User: The target is an integron gene cassette protein from Dyadobacter.

Target sequence: MAIFKWLTDYDEIITSYIIHDLLESEGMHYVHMEVHLSDSSRLFIREFRQSSRRKYAFHWQKNTGELILRWDNAPHFPGLPNFPHHKHLADSSVEDSYDISLDDVFRYLVSRIR

Starting nanobody, numbered sequentially rather than by an antibody scheme: AVQLQASGGGFVQPGGSLRLSCAASGFSIRHLAMGWFRQAPGKEREFVSYISKDGGSTYYEDSVKGRFTISRDNSKNTVYLQMNSLRAEDTATYYCAADYFAENIIYEGDVDYWGQGTQVTVSS

Predicted structure:
């Protein structure tokens, strides 16, 4: 599928997926998906684009629901470099990040799961 | 044009009830979490209530829990706040909010669409 190029590019670590919501209209894009990975972990994807605005949340967790790593750009941590981009770690700490793409996230997952 | 139009405010005595409505136009609320905020005179706007896009999860600020009920009707593109057992401290302008990403609370800085607000005054 053209919309989900990463499903093809990273199919060696993707076992299945669920599309919870998808809206594609002129000037707006929204996706909410759950991806099941080969190590039994799950990636929850939320991405919204409208005009020049982009919101994203990529939440990687164990099958038990325990957080492994979450990338998002909610404007909650103004003291960090590259605000509003940040990461939530398993120990509940927050680190700086950058304007991360879903492709970047999948490349990271491949390196950690293989 | 995208709009959220809140209504249903008014004057009510302590212990009374009001039902607020927030009708959306220019977008479908079925894709968003919805919520209510309020702002009392001289105070910052504060979170009141949240409802998930499928209506399966709700969350309330502690001072309104048990008295306020949020609901949604996606077919009417409208969210509601039923307010019971009203108190003087509930006096505020009430704003509806829409957020594509909220999971159990809406943060003011994350709100994608704001309503205009409707005044609720609780006075004897």
């Amino acid at each position: 599928m053209a919309i989900f190029k990463w499903l093809t590019d990273y199919d060696e670590i993707i076992t299945s997926y669920i599309i919870h919501d998808l809206l594609e209209s002129e000037g707006m894009h929204y996706v909410h998906m759950e991806v099941h990975l080969s190590d039994s972990s799950r990636l929850f994807i939320r991405e919204f684009r409208q005009s020049s605005r982009r919101k994203y949340a990529f939440h990687w967790q164990k099958n038990t629901g325990e957080l492994i790593l979450r990338w998002d750009n909610a404007p909650h941590f103004p003291g960090l470099p590259n605000f509003p981009h940040h990461k939530h770690l398993a120990d509940s700490s927050v680190e700086d990040s950058y304007d991360i793409s879903l492709d970047d996230v999948f490349r990271y997952l491949v390196s950690r799961i293989r | 044009a995208v709009q959220l139009q809140a209504s249903g405010g008014g004057f009510v005595q302590p212990g009374g009830s009001l039902r607020l409505s927030c009708a959306a136009s220019g977008f479908s609320i079925r894709h968003l979490a919805m919520g209510w905020f309020r702002q009392a005179p001289g105070k910052e706007r504060e979170f009141v209530s949240y409802i998930s896009k499928d209506g399966g999860s709700t969350y309330y600020e502690d001072s309104v829990k048990g008295r306020f009920t949020i609901s949604r009707d996606n077919s009417k593109n409208t969210v509601y706040l039923q307010m019971n057992s009203l108190r003087a401290e509930d006096t505020a302008t009430y704003y509806c909010a829409a957020d594509y990403f909220a999971e159990n609370i809406i943060y003011e800085g994350d709100v994608d669409y704001w309503g205009q607000g409707t005044q609720v005054t609780v006075s004897s």

Expert: None of these binders has been made or tested, so all structures and binding effects are predictions.

User: The first round gives the binder tryptophan in place of His31, phenylalanine in place of Tyr100 and aspartate in place of Val111. What happens?

Expert: His31, in CDR1, hydrogen-bonds to target Asp21 and touches Leu23. In CDR3, Tyr100 lies against target Tyr30 and Phe48, with backbone hydrogen bonds to Tyr30 and Arg46, while Val111 grazes target Arg53. By the model, the variant is far less likely to bind than the start. It has no reliable placement, and no single replacement can be blamed.

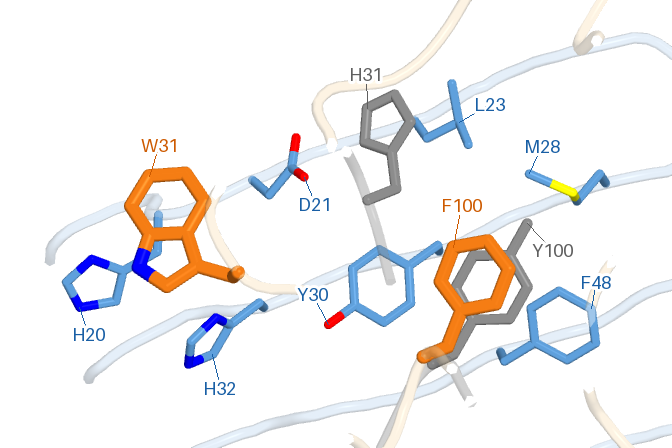
Tryptophan in place of His31 and phenylalanine in place of Tyr100, old side chains gray and new orange, with target residues including Asp21, Tyr30 and Phe48 in blue. Throughout, dashed lines are the polar contacts of just the one model drawn; a bond that most other predictions lack is treated as absent in the text.

User: What about arginine in place of Lys53, in CDR2?

Expert: The lysine forms a salt bridge with target Asp21 and a hydrogen bond with Tyr30, close to the positive Arg46. Predicted binding becomes less likely, with no dependable pose. The charge is unchanged, so arginine's bulkier tip may be the difficulty.

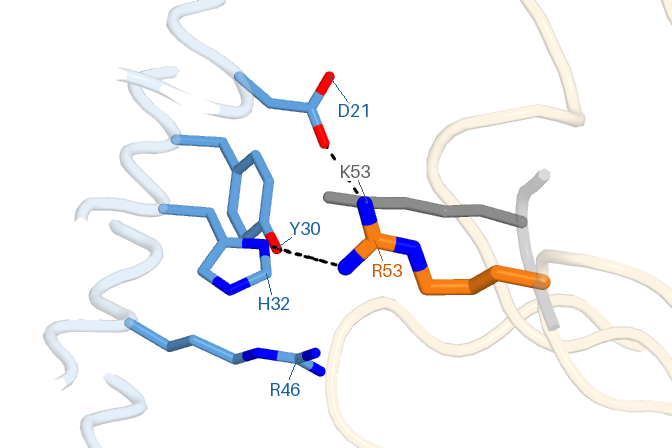
Arginine in place of Lys53, near target Asp21, Tyr30 and Arg46.

User: And isoleucine in place of Asp112?

Expert: This CDR3 aspartate pairs with target Arg53 and Lys55. The model finds the variant less likely to bind and cannot settle its position, probably because a hydrocarbon side chain cannot maintain those salt bridges.

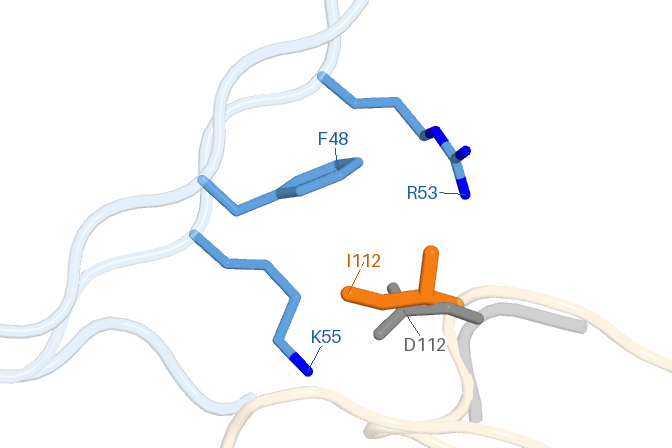
Isoleucine in place of Asp112, near target Phe48, Arg53 and Lys55.

User: How does aspartate in place of His31 fare?

Expert: This removes the histidine that meets target Asp21 and Leu23. Binding is predicted to be far less likely. No trustworthy pose emerges, but repulsion from Asp21 is a plausible cause.

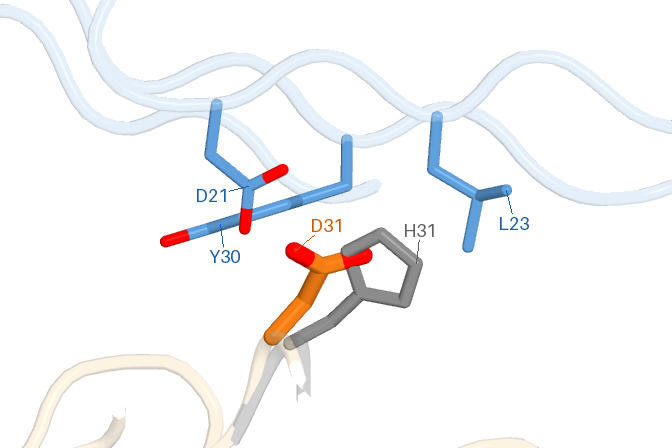
Aspartate in place of His31, laid onto the earlier pose beside target Asp21, Leu23 and Tyr30.

User: What does proline in place of Ser28 do?

Expert: Ser28, in CDR1, has no lasting contact with the target. The variant is more likely to bind, by the model, and becomes the best design so far. Proline makes no regular contact either, though binder Phe101 now reaches target Tyr30. Its ring may help by stiffening the loop.

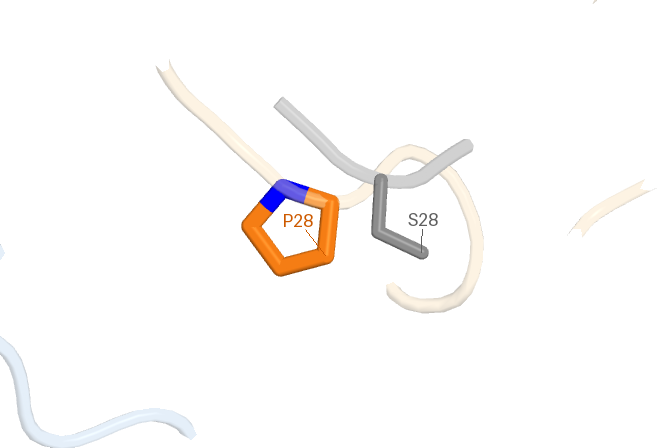
Proline in place of Ser28, with no target residue near enough to draw.

User: Keeping Pro28, what about methionine in place of His31?

Expert: The histidine rests against target Asp21 and Leu23 and hydrogen-bonds to the aspartate. The modelled chance of binding falls. Methionine touches both residues but loses the hydrogen bond, which suggests that bond matters in this pose.

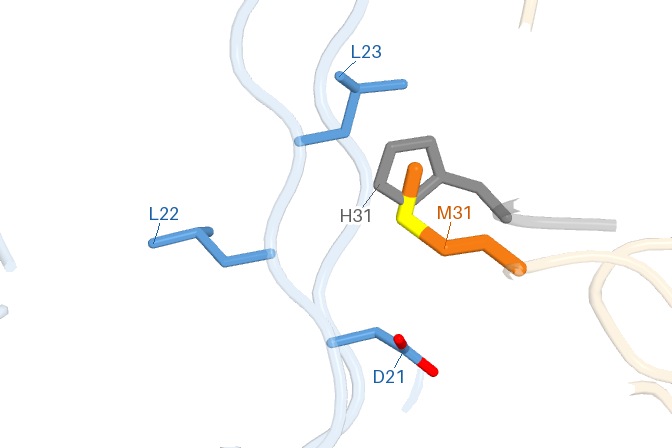
Methionine in place of His31, near target Asp21, Leu22 and Leu23.

User: And leucine in place of Phe101?

Expert: This CDR3 ring sits against target Tyr30, Arg46 to Phe48, and Lys55 to Ala57. The model makes binding more likely, so leucine joins Pro28 in the best design so far. Leucine keeps these contacts except Glu47 and Ala57. Elsewhere, binder Lys53 gains a hydrogen bond to target His32, binder Glu103 a salt bridge to target Arg70, and binder Asp110 a backbone hydrogen bond to target Arg53. The smaller side chain may let its neighbours settle closer.

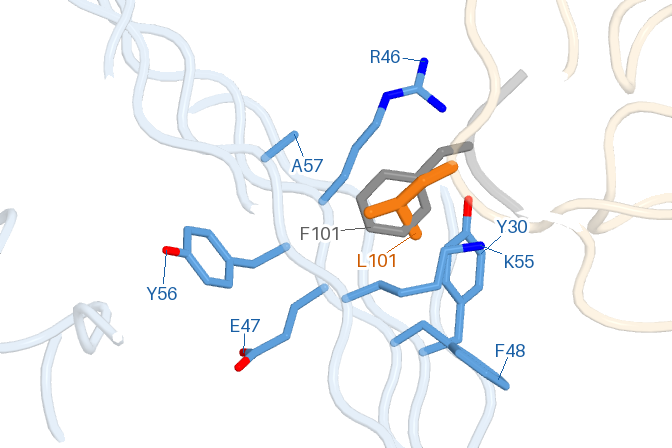
Leucine in place of Phe101, near target Arg46, Phe48, Lys55 and Tyr56.

User: What follows from tryptophan in place of Tyr113?

Expert: The CDR3 tyrosine only brushes target Gln50. The variant comes out far less likely to bind, with no clear predicted placement. So light a contact does not explain the loss, though the larger ring may not fit.

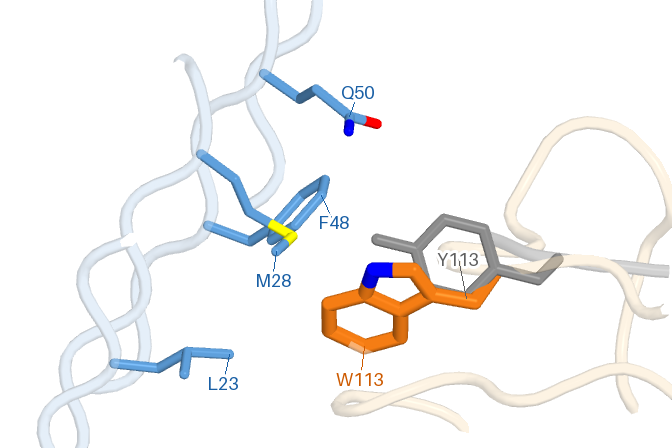
Tryptophan in place of Tyr113, near target Met28, Phe48 and Gln50.

User: How about phenylalanine in place of Tyr100 on its own?

Expert: The tyrosine leans on target Tyr30 and Phe48. The predicted likelihood of binding is about the same, and tyrosine stays. Phenylalanine keeps both contacts and adds a backbone hydrogen bond to Tyr30, while binder Phe27 reaches target Leu23 and Met28. The hydroxyl seems dispensable.

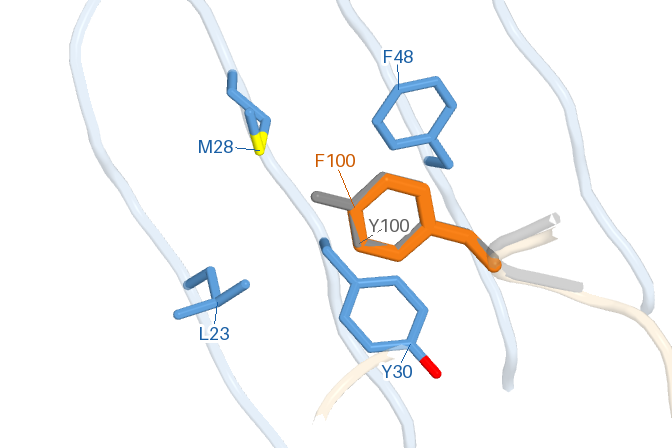
Phenylalanine in place of Tyr100, near target Tyr30 and Phe48.

User: And arginine in place of Lys53 on the best design so far?

Expert: Here lysine bonds to target Asp21, Tyr30 and His32. Again the model judges binding less likely. Arginine loses those bonds yet stays near the like-charged target Arg46, which probably accounts for the result. Binder Asp110 also loses its hydrogen bond to target His76 and comes against Lys55.

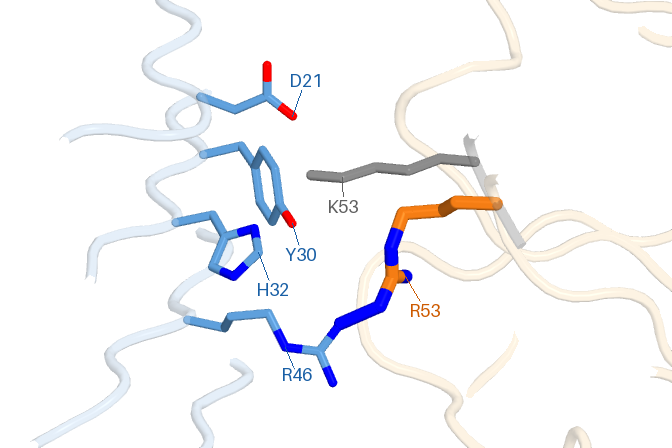
Arginine in place of Lys53, near target Asp21, Tyr30, His32 and Arg46.

User: What about phenylalanine in place of Leu32?

Expert: This CDR1 leucine does not consistently touch the target. Computed binding is far less likely, and the pose is uncertain. Contacts offer no explanation, but the ring might crowd the binder's own loops.

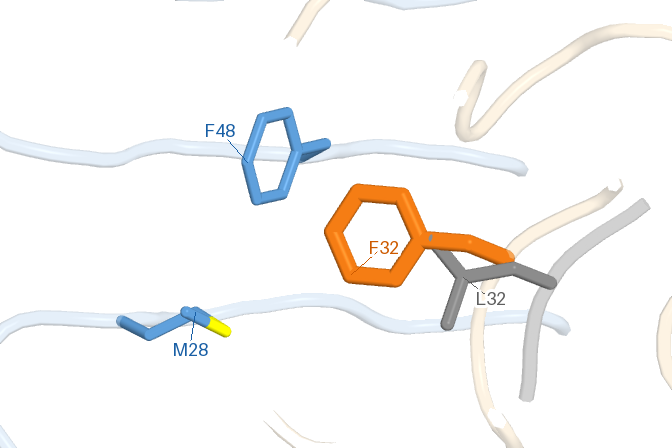
Phenylalanine in place of Leu32, near target Met28 and Phe48.

User: The next round has phenylalanine in place of His31, phenylalanine in place of Tyr100 and histidine in place of Leu101. What happens?

Expert: His31 hydrogen-bonds to target Asp21 and touches Leu23 and Tyr30. Tyr100 and Leu101 both meet target Tyr30 and Phe48, and the leucine also covers Arg46, Lys55 and Tyr56. This variant is far more likely to bind, by the model, and all three replacements carry forward.

The binder shifts. Phe31 lies against target Leu23, Tyr30 and Phe48, while Phe100 takes over much of the leucine's site, touching target Arg46 to Phe48, Lys55 and Tyr56. Both make backbone hydrogen bonds to Arg46. His101 reaches the target loop from Asp72 to Ala74, hydrogen-bonding to Asn73 and the Ala74 backbone.

Binder Gly26, Pro28 and Arg30 gain contacts with target Gln50, Met28 and Asp21, respectively. Binder Lys53 loses its bonds to target Asp21 and Tyr30, and binder Asp99 its salt bridge to target Lys55. Rings covering the strands and a polar group meeting the loop plausibly outweigh those losses, but no replacement can be credited alone.

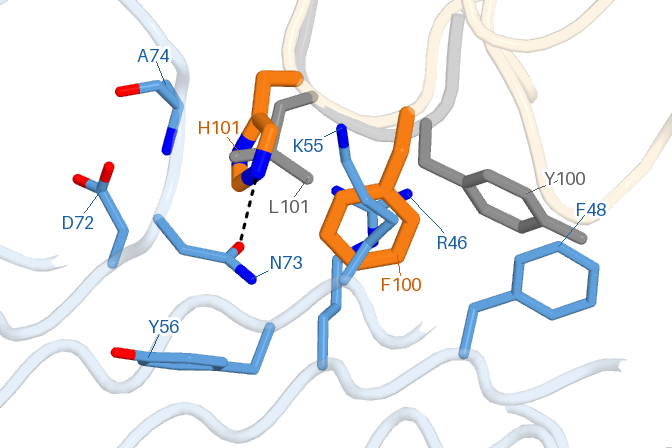
Phenylalanine in place of Tyr100 and histidine in place of Leu101, with the old binder laid onto the new pose near target Phe48, Lys55 and Asn73.

User: What about alanine in place of Gly26, methionine in place of Phe100 and proline in place of His101?

Expert: Gly26, in CDR1, makes a backbone hydrogen bond to target Gln50, Phe100 covers the strands around target Phe48, and His101 holds the target's Asn73 loop. The prediction is that binding becomes far less likely, with no settled pose. Methionine lacks the flat ring, proline cannot donate hydrogen bonds, and alanine restricts the backbone, so any could contribute.

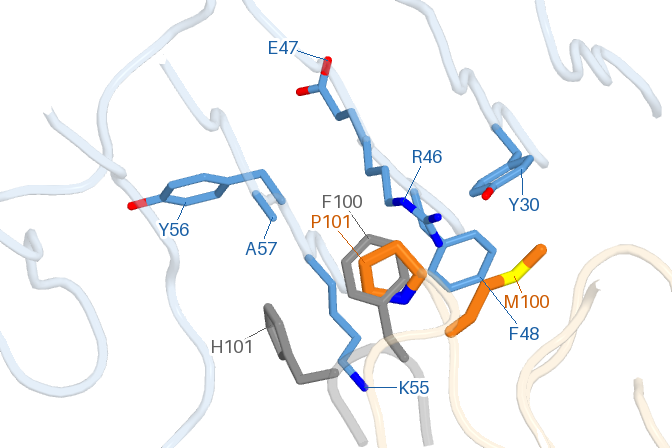
Methionine in place of Phe100 and proline in place of His101, near target Arg46, Phe48 and Lys55.

User: And leucine in place of Phe31, with glutamate in place of both Asp110 and Asp112?

Expert: Phe31 covers target Leu23, Tyr30 and Phe48. In CDR3, Asp110 touches target Pro75 and hydrogen-bonds to His76, while Asp112 pairs with target Arg53 and Lys55. The model rates this combination far less likely to bind.

Leu31 loses target Leu23, Glu110 only skims target His76, and Glu112 keeps target Lys55 and touches Pro75 but loses Arg53. Other contacts rearrange, and binder Gly26 loses its hydrogen bond. Since the charges are preserved, size and reach probably matter, though the effects cannot be separated.

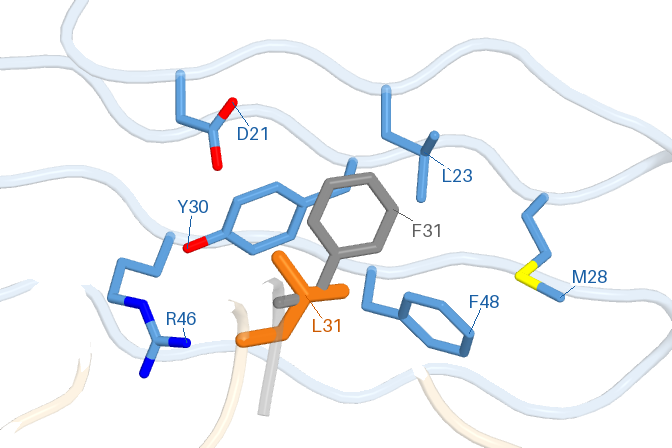
Leucine in place of Phe31, near target Leu23, Tyr30 and Phe48.

User: How does valine in place of Phe100 do?

Expert: The ring spans target Arg46 to Phe48, Lys55 and Tyr56. Its replacement leaves predicted binding far less likely and the placement unresolved. Valine is hydrophobic too, but probably too short to cover that surface.

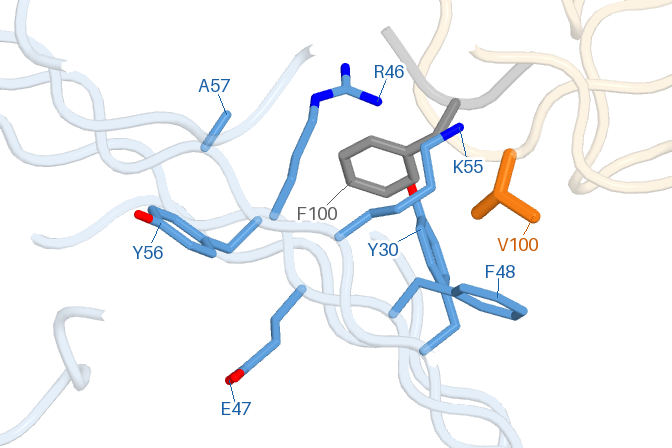
Valine in place of Phe100, near target Arg46, Phe48, Lys55 and Tyr56.

User: What about proline in place of Lys53, alanine in place of Asp99 and glutamate in place of Ala102?

Expert: Lys53 now rests against target Arg46 despite their like charges, and neither CDR3 residue has a persistent target contact. By the model, binding is far less likely, with no convincing pose. Lost contacts hardly explain this, although altered loop shapes might.

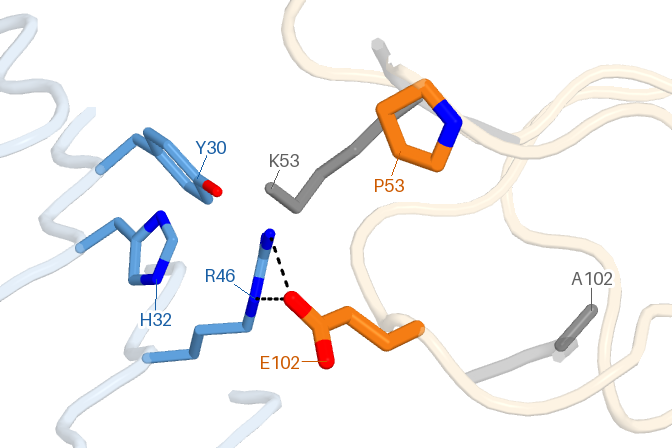
Proline in place of Lys53 and glutamate in place of Ala102, near target Tyr30, His32 and Arg46.

User: Which design is best overall?

Expert: The one carrying Pro28, Phe31, Phe100 and His101. It has a confidently predicted interface and is computed to be far more likely to bind than the start.

Its sequence: AVQLQASGGGFVQPGGSLRLSCAASGFPIRFLAMGWFRQAPGKEREFVSYISKDGGSTYYEDSVKGRFTISRDNSKNTVYLQMNSLRAEDTATYYCAADFHAENIIYEGDVDYWGQGTQVTVSS

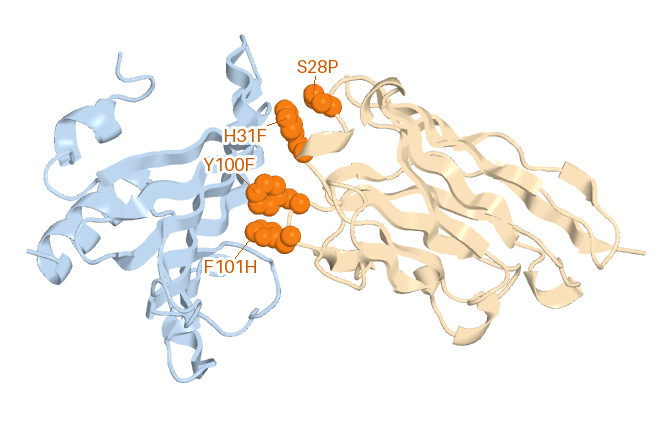
The whole final complex, target pale blue and binder pale orange, with side chains that differ from the start as orange spheres.

User: What does this target want from a binder?

Expert: The predictions favor phenylalanines at binder positions 31 and 100, covering the target's strands around Tyr30, Phe48 and Tyr56, together with a hydrogen-bonding histidine at 101 for the target's Asn73 loop. They favor short acidic side chains at 110 and 112, facing target His76 and the Arg53 and Lys55 pair, respectively. Binder Gly26, Pro28, Arg30 and Tyr113 support this core, with Arg30 forming a salt bridge to target Asp21.

They disfavor valine at binder position 100 and, in the earlier pose, aspartate or methionine at 31, arginine at 53, isoleucine at 112, and bulkier side chains at 32 or 113. Neither preserving a charge nor changing a residue with little target contact guarantees that predicted binding survives.